Computed effects of sequential substitutions in a nanobody directed at a HicA family toxin

The target is a type II toxin-antitoxin system HicA family toxin.

Target sequence: MSRLNPCKRRDFIKKLRKLGFEQPRSGTRHQFMIYQQYRLTIPSNSEYSVPQLKMMIKEVENIMSREITIDEWNEL

Starting nanobody, numbered sequentially along the chain: QVQLAESGGGLVQPGGSLRLSCSASGGIDSFNIMGWYRQAPGKQRELVASILITGKGKTNYADSVKGRFTISRDNVEKRVYLEMNNLKPEDTAVYYCNAILDGTHYWGQGTQVTVSS

Computed backbone of the complex, before any changes:
Amino acid sequence: MSRLNPCKRRDFIKKLRKLGFEQPRSGTRHQFMIYQQYRLTIPSNSEYSVPQLKMMIKEVENIMSREITIDEWNEL
Amino acid sequence: QVQLAESGGGLVQPGGSLRLSCSASGGIDSFNIMGWYRQAPGKQRELVASILITGKGKTNYADSVKGRFTISRDNVEKRVYLEMNNLKPEDTAVYYCNAILDGTHYWGQGTQVTVSS
């Protein structure tokens, strides 16, 4: 059974690149990544806990208008 | 100069089947993800199905097509296919092949699928 694990920031960024997000850009306080016309703020912590990652993946899903299953996320 | 080419669209009756094919110049092995999107008149382009090109080839489907459509890849012919079964009038759209490599999206020209009696 697949489960979500904590994710390092660098790995989160790499997975988003594979999903079609552009490379990270610097904002005033945080990096952000762009998907088409939408921005996603990339929190500065080096690792994301499972609760934080769930919230971030949900935002990615909303931006992309697309579901991302746990199996898909883990395989990215 | 990545170029994607779709084929297999056409007119079918409700309940019918079609198989879409997508090829890429230089093959498909370098992409992260390939998939199919569709766009009906007056609607936004939506994901239909996707397949990871690396790893175990995990697939993802829109709820509206689950159980009726199957995405697959052929590593020998270097193509991605969409098998569409039990087609319904609401499946009528232009279907676009999509490939993603490190934040860049590549799109085909689109192939028309029309489901009508």
């Amino acid at each position: 059974m697949s489960r979500l694990n904590p994710c390092k920031r660098r790995d989160f960024i790499k997975k988003l690149r594979k999903l079609g997000f552009e490379q990270p850009r610097s904002g005033t306080r945080h990096q952000f990544m762009i998907y088409q016309q939408y921005r996603l703020t990339i929190p500065s912590n080096s690792e994301y806990s499972v609760p934080q990652l769930k919230m971030m993946i949900k935002e990615v899903e909303n931006i992309m208008s697309r579901e991302i299953t746990i199996d898909e996320w883990n395989e990215l | 100069q990545v170029q994607l080419a779709e084929s297999g669209g056409g007119l079918v009756q409700p309940g019918g089947s079609l198989r879409l094919s997508c090829s890429a110049s230089g093959g498909i092995d370098s992409f992260n993800i390939m998939g199919w999107y569709r766009q009906a008149p007056g609607k936004q382009r939506e994901l239909v199905a996707s397949i990871l090109i690396t790893g175990k080839g995990k697939t993802n489907y829109a709820d509206s097509v689950k159980g009726r459509f199957t995405i697959s890849r052929d590593n020998v012919e270097k193509r991605v296919y969409l098998e569409m079964n039990n087609l319904k009038p609401e499946d009528t759209a232009v279907y676009y092949c999509n490939a993603i490599l490190d934040g860049t999206h590549y799109w085909g020209q689109g192939t028309q699928v029309t489901v009508s009696s």

Both the structures and the outcomes below are computed: a structure prediction model's interface score, not a binding assay, decides how each candidate is labelled.

1. The first candidate carries L52F + G57N, both in CDR2. In the starting design, L52 lies against target E75, and G57 makes only slight contact with the same residue. In terms of binding the target, L52F + G57N presumably makes the binder inferior to the running best, which therefore stays as it is. The model does not place either new side chain with confidence, so no replacement contacts can be described. Both substitutions add bulk beside E75, which may be hard to accommodate, but the pair does not show which of them matters more.

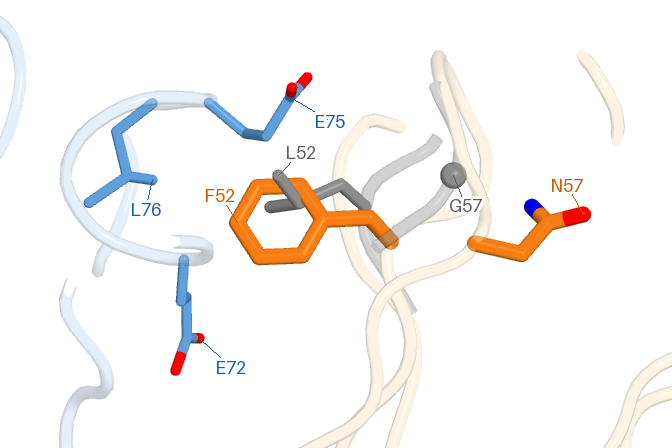
Close-up of L52F + G57N with target residues E72, E75 and L76, the old side chains in gray, the new ones in orange and the target in blue. Each close-up shows one of several predicted models, with close polar atoms joined by dashes; some don't hold up in repeat predictions, and the text doesn't count them.

2. The next candidate carries K56S, also in CDR2. K56 sits against target E75 and forms a hydrogen bond to it through its own backbone. Given K56S, the model would expect binding that is essentially unaltered, and the running best is retained. S56 still forms a hydrogen bond to E75, although the broader contact made by the lysine is no longer listed. The retained hydrogen bond probably explains why so much shorter a side chain, without the positive charge, costs nothing noticeable.

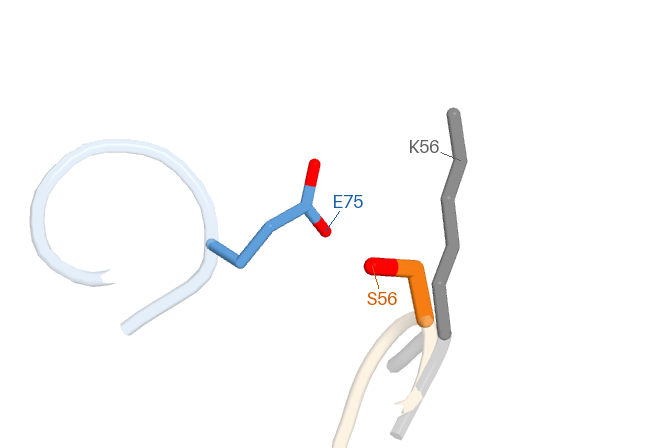
Close-up of K56S beside target residue E75.

3. This candidate carries G103H in CDR3. G103 has no side chain to offer; its contribution is a hydrogen bond between its backbone and the backbone of target R17. Once G103H is in the sequence, affinity is predicted to be lower, and G103 is kept. The modelled position of H103 is too uncertain to assign it any contacts. A likely reason is size: histidine introduces a ring where glycine had nothing, at a point where the two chains meet backbone to backbone.

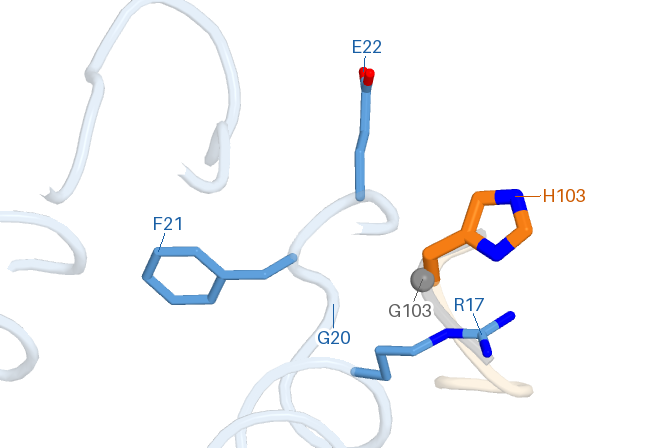
Close-up of G103H with target residues R17, G20, F21 and E22.

4. Here the substitution is L52M, which returns to the CDR2 leucine that rests against target E75. This time it is changed alone, and to another nonpolar side chain of similar size. Predicted outcome of L52M: it destabilizes the complex with the target, so L52 remains in the running best. M52 has no reliably modelled contacts. The exchange is chemically conservative, and the available contacts do not explain why it should be unfavorable; they show only that being nonpolar is not sufficient at this position.

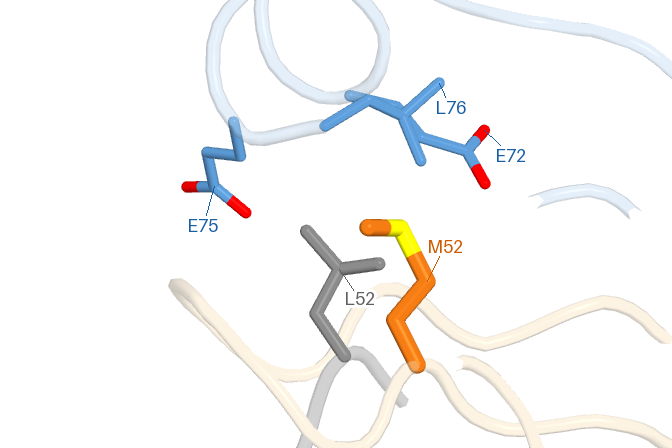
Close-up of L52M with target residues E72, E75 and L76.

5. This candidate carries I100Y in CDR3. I100 makes nonpolar contact with target L19 and also touches G20. I100Y vs. the running best (predicted binding): advantage to the running best, which is carried forward unchanged. The model gives no dependable placement for Y100, and so no new contacts. Tyrosine is considerably larger than isoleucine and brings a polar hydroxyl group; the added bulk next to L19 and G20 is a plausible, though unproven, cause.

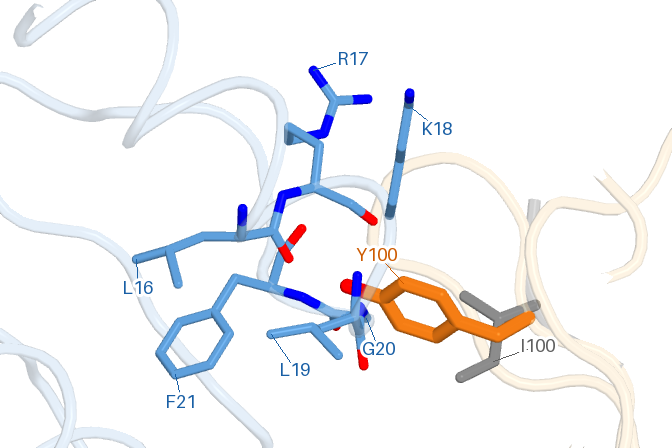
Close-up of I100Y, laid onto the pose of the earlier design, with target residues L16 to F21.

6. Two loops change together in I33D + K58T. In CDR1, I33 rests against target L19. In CDR2, K58 contacts D71 and E75, forming a salt bridge with D71 and a backbone hydrogen bond to E75. For this binder, I33D + K58T is predicted to hinder binding, and neither substitution is adopted. Neither new residue is modelled confidently enough to describe its surroundings. Aspartate places a negative charge where a nonpolar side chain had met a leucine, which is a probable liability, but the share of the loss due to K58T cannot be separated.

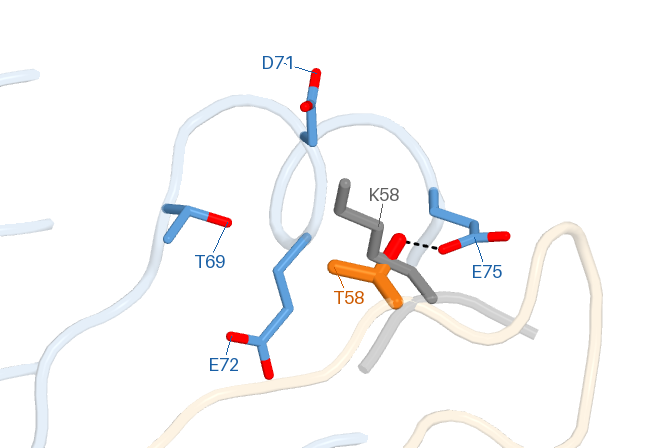
Close-up of K58T with target residues T69, D71, E72 and E75.

7. This candidate carries K56R, at the CDR2 position already tested with serine. The lysine of the running best lies along target E75 and reaches it with a backbone hydrogen bond. In terms of binding the target, K56R presumably makes the binder on par with the running best, and K56 stays. R56 keeps the backbone hydrogen bond to E75, while the side-chain contact is no longer listed. Since the backbone makes this bond, it need not depend on which side chain is present, which may be why the exchange is neutral.

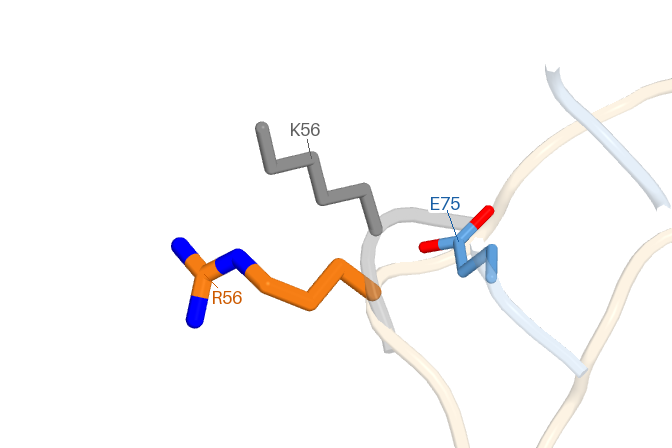
Close-up of K56R beside target residue E75.

8. The substitution is N32Q, in CDR1, where N32 sits against target K18. Given N32Q, the model would expect binding that is diminished, and the asparagine is retained. No trustworthy contacts can be read for Q32. Asparagine and glutamine carry the same amide group, so polarity is unlikely to be the difference. Glutamine is longer, and the extra length may fit poorly against K18.

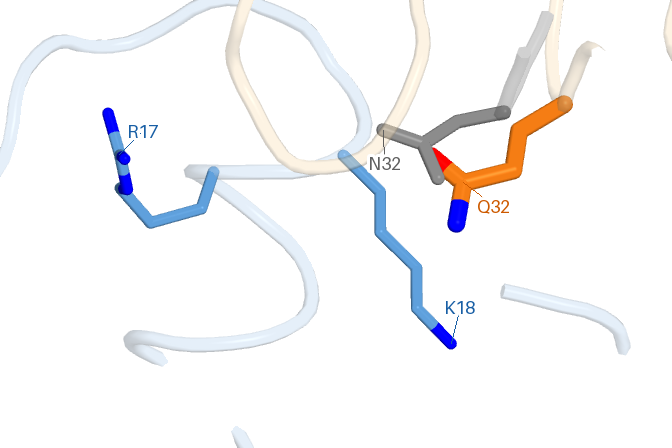
Close-up of N32Q with target residues R17 and K18.

9. This candidate carries I33A, which tests the CDR1 isoleucine by itself. I33 provides nonpolar contact with target L19. Once I33A is in the sequence, affinity is predicted to be lower, so I33 is kept. The model leaves the position of A33 unresolved. Alanine is still nonpolar but much smaller, so the likeliest explanation is lost contact area against L19.

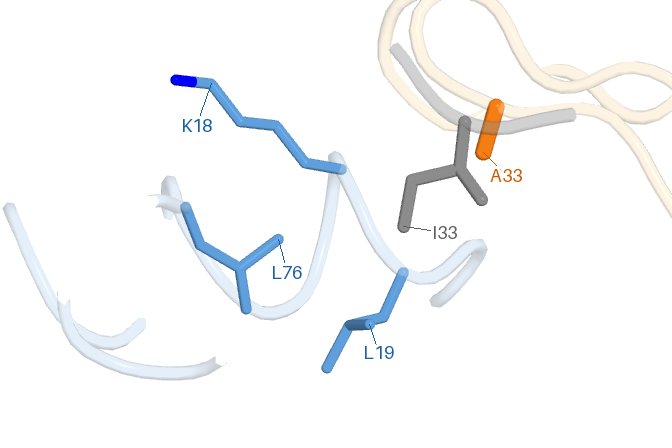
Close-up of I33A with target residues K18, L19 and L76.

10. The pair N32D + K58Y joins CDR1 and CDR2. N32 lies against target K18; K58 contacts D71 and E75, with a salt bridge to the former and a backbone hydrogen bond to the latter. Predicted outcome of N32D + K58Y: it leaves the complex with the target about unchanged, and the running best is not replaced. D32 still rests on K18. Y58 leaves D71 and instead contacts T69 and E72, with a hydrogen bond to T69. Elsewhere, binder N60 now touches R66, D102 forms a salt bridge with R17, and the side chain of H105 hydrogen-bonds to the backbone of G20, while the S50 hydrogen bond to R66 and the H105 contact with Y35 disappear. These gains and losses may simply offset one another.

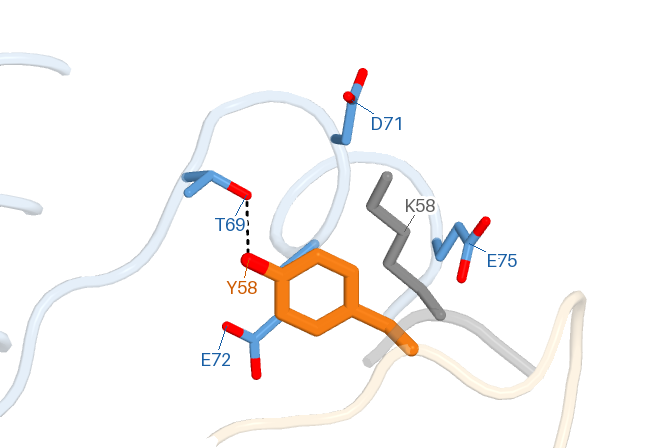
Close-up of K58Y with target residues T69, D71, E72 and E75.

11. This candidate carries L52R + G103A, one substitution in CDR2 and one in CDR3. L52 rests against target E75, and G103 pairs with R17 through a backbone-to-backbone hydrogen bond. L52R + G103A vs. the running best (predicted binding): advantage to the running best, and both original residues remain. Neither R52 nor A103 receives a reliable placement. Arginine could in principle attract the acidic E75, yet any such benefit does not rescue the pair. Which substitution does the harm is not resolved here.

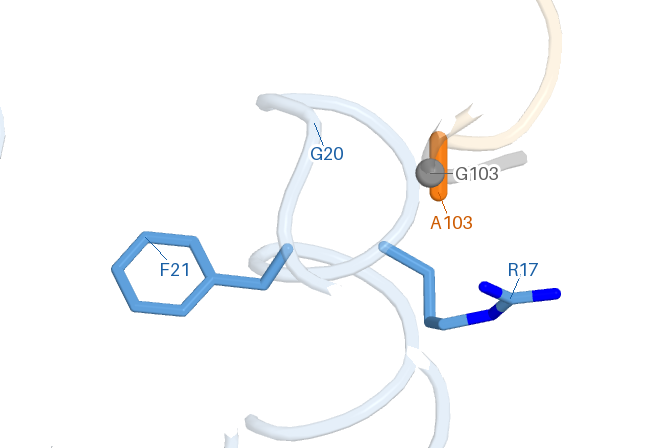
Close-up of G103A with target residues R17, G20 and F21.

12. The substitution is G57L in CDR2, now without a partner. G57 makes only marginal contact with target E75. For this binder, G57L is predicted to hinder binding, and the glycine stays in place. The model offers no firm position for L57. Leucine puts a sizeable nonpolar side chain beside a charged glutamate, where glycine had none, so bulk and mismatched polarity are both reasonable suspects.

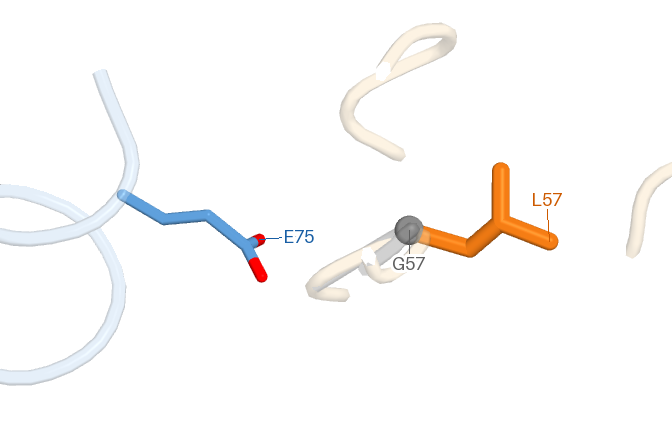
Close-up of G57L, laid onto the pose of the earlier design, beside target residue E75.

13. This candidate carries G103Q, a third replacement for the CDR3 glycine whose backbone is hydrogen-bonded to the backbone of target R17. In terms of binding the target, G103Q presumably makes the binder inferior to the running best, which is unchanged. Contacts of Q103 cannot be assigned with any confidence. Glutamine differs from histidine in shape but shares the property of adding a substantial side chain, which again points to limited room as the probable reason.

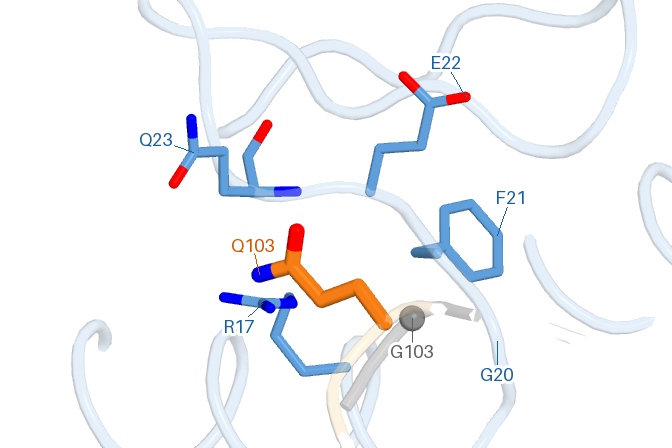
Close-up of G103Q, laid onto the pose of the earlier design, with target residues R17 and G20 to Q23.

14. Two loops change in N32W + G55I. N32, in CDR1, lies against target K18; G55, in CDR2, grazes E75. Given N32W + G55I, the model would expect binding that is diminished, so neither substitution is kept. The placements of W32 and I55 are both uncertain. Each new residue is much larger than the one it replaces, and crowding is a fair inference for the pair, though not for either member individually.

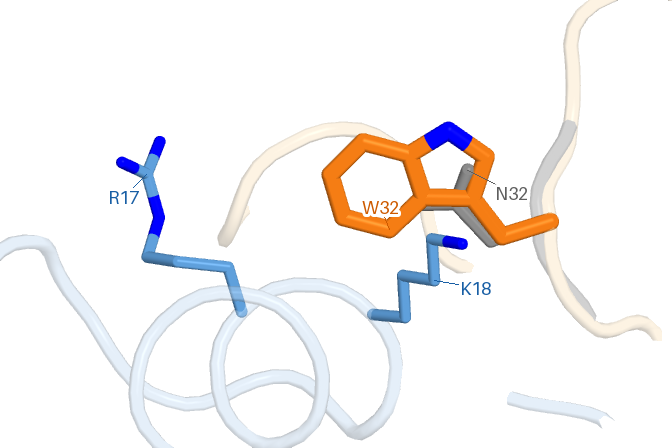
Close-up of N32W, laid onto the pose of the earlier design, with target residues R17 and K18.

15. The substitution is L52E, at the CDR2 leucine that contacts target E75. Once L52E is in the sequence, affinity is predicted to be lower, and L52 is retained. E52 has no confidently modelled contacts. A glutamate here would bring a negative charge close to the target's own glutamate, so repulsion is a likely contributor. It cannot be the whole account of this position, because the uncharged methionine is also predicted to be unfavorable.

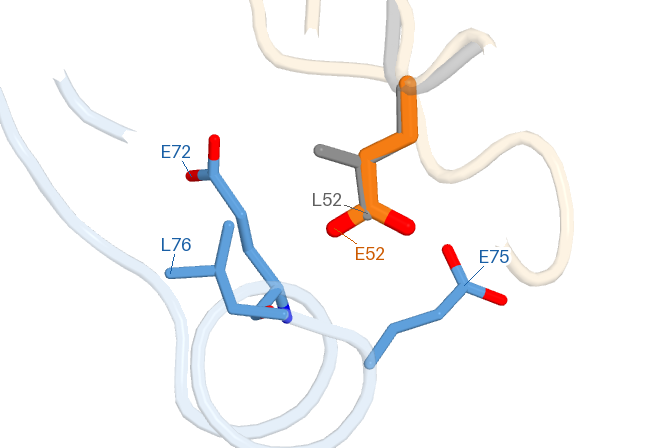
Close-up of L52E, laid onto the pose of the earlier design, with target residues E72, E75 and L76.

16. This candidate carries H105I in CDR3. H105 sits against target G20 and Y35. Predicted outcome of H105I: it strongly stabilizes the complex with the target, a large gain, and I105 enters the running best. I105 touches the same two residues, G20 and Y35. Elsewhere, binder S50 gains a hydrogen bond to E72, while I33 loses its contact with L19 and K56 its side-chain contact with E75. A nonpolar side chain may suit the ring of Y35 better than the more polar histidine, but the contact changes alone do not account for so large an effect.

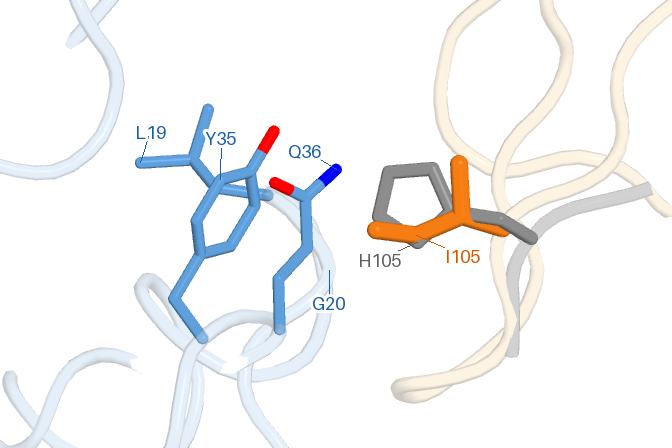
Close-up of H105I with target residues L19, G20, Y35 and Q36.

17. The substitution is K58I in CDR2, made on the background containing I105. In this running best, K58 contacts target E75 and forms a backbone hydrogen bond to it; the earlier salt bridge with D71 is no longer listed. K58I vs. the running best (predicted binding): a large advantage to the variant, and I58 is carried forward together with I105. I58 lies against D71, E72 and E75. Binder K56 regains its contact with E75, while G57 loses a backbone hydrogen bond to that residue. The wider contact of I58 may help, although a nonpolar side chain among three acidic residues is not an obvious match, and the size of the gain remains partly unexplained.

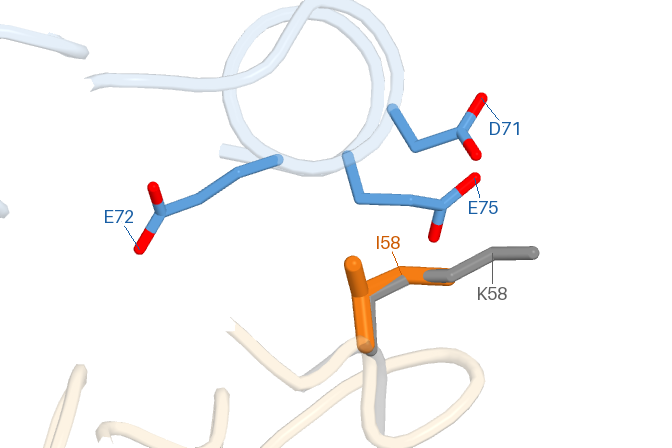
Close-up of K58I with target residues D71, E72 and E75.

18. This candidate carries I100G + L101A, neighbors in CDR3, on the background containing I105 and I58. I100 contacts target L19 and G20, whereas L101 has no lasting contact with the target. For this binder, I100G + L101A is predicted to help binding, a clear gain, and both join the running best. G100 only skims K18 and L19, and A101 lightly touches R17, K18 and G20. The side chain of N32 gains a hydrogen bond to the backbone of K18, and that of Y37 gains one to the backbone of M64, with Y37 also meeting S65. The like-charge proximity of binder D63 to E67 is relieved. Against this, I33 loses contact with L76, and D102 its backbone hydrogen bond to R17. Smaller side chains may let the neighboring contacts settle, but the two substitutions are not separable.

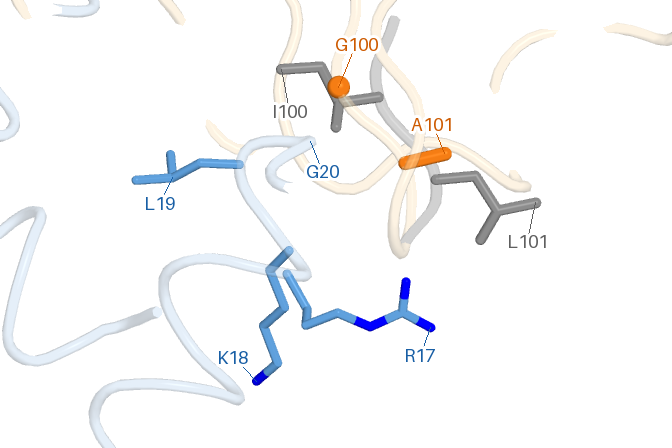
Close-up of I100G + L101A with target residues R17, K18, L19 and G20.

The overall best candidate carries K58I, I100G, L101A and H105I, and is predicted to bind far better than the starting design.

Final sequence: QVQLAESGGGLVQPGGSLRLSCSASGGIDSFNIMGWYRQAPGKQRELVASILITGKGITNYADSVKGRFTISRDNVEKRVYLEMNNLKPEDTAVYYCNAGADGTIYWGQGTQVTVSS

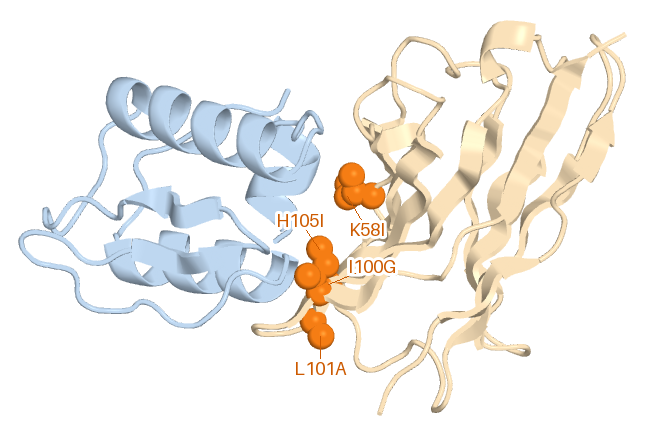
The whole final complex, with the target in pale blue, the binder in pale orange and the side chains that differ from the start as orange spheres.

What this target wants from a binder

The predictions favor a nonpolar CDR2 surface against the target's acidic D71, E72 and E75. Isoleucine is strongly favored at position 58, where tyrosine (with N32D) is neutral and threonine (with I33D) accompanies a loss. Leucine is preferred at 52: methionine and glutamate are each unfavorable alone, and phenylalanine and arginine fare no better in pairs. Position 56 is tolerant, accepting lysine, arginine or serine beside E75. Glycine is best kept at 57, where leucine is unfavorable.

In CDR3, the predictions favor isoleucine at 105, against Y35, and glycine at 103, where the backbone meets that of R17 and larger side chains are unfavorable. Small residues at 100 and 101 are favored as a pair only, while tyrosine at 100 is best avoided. In CDR1, position 33 calls for a nonpolar side chain larger than alanine, facing L19, and position 32 for a short polar one near K18; glutamine is unfavorable there, and aspartate has been tried only alongside K58Y.

L47, S50 and N60 also contact the target in the final model, through R66, E72 and nearby residues, but they were never varied, so their preferences remain open.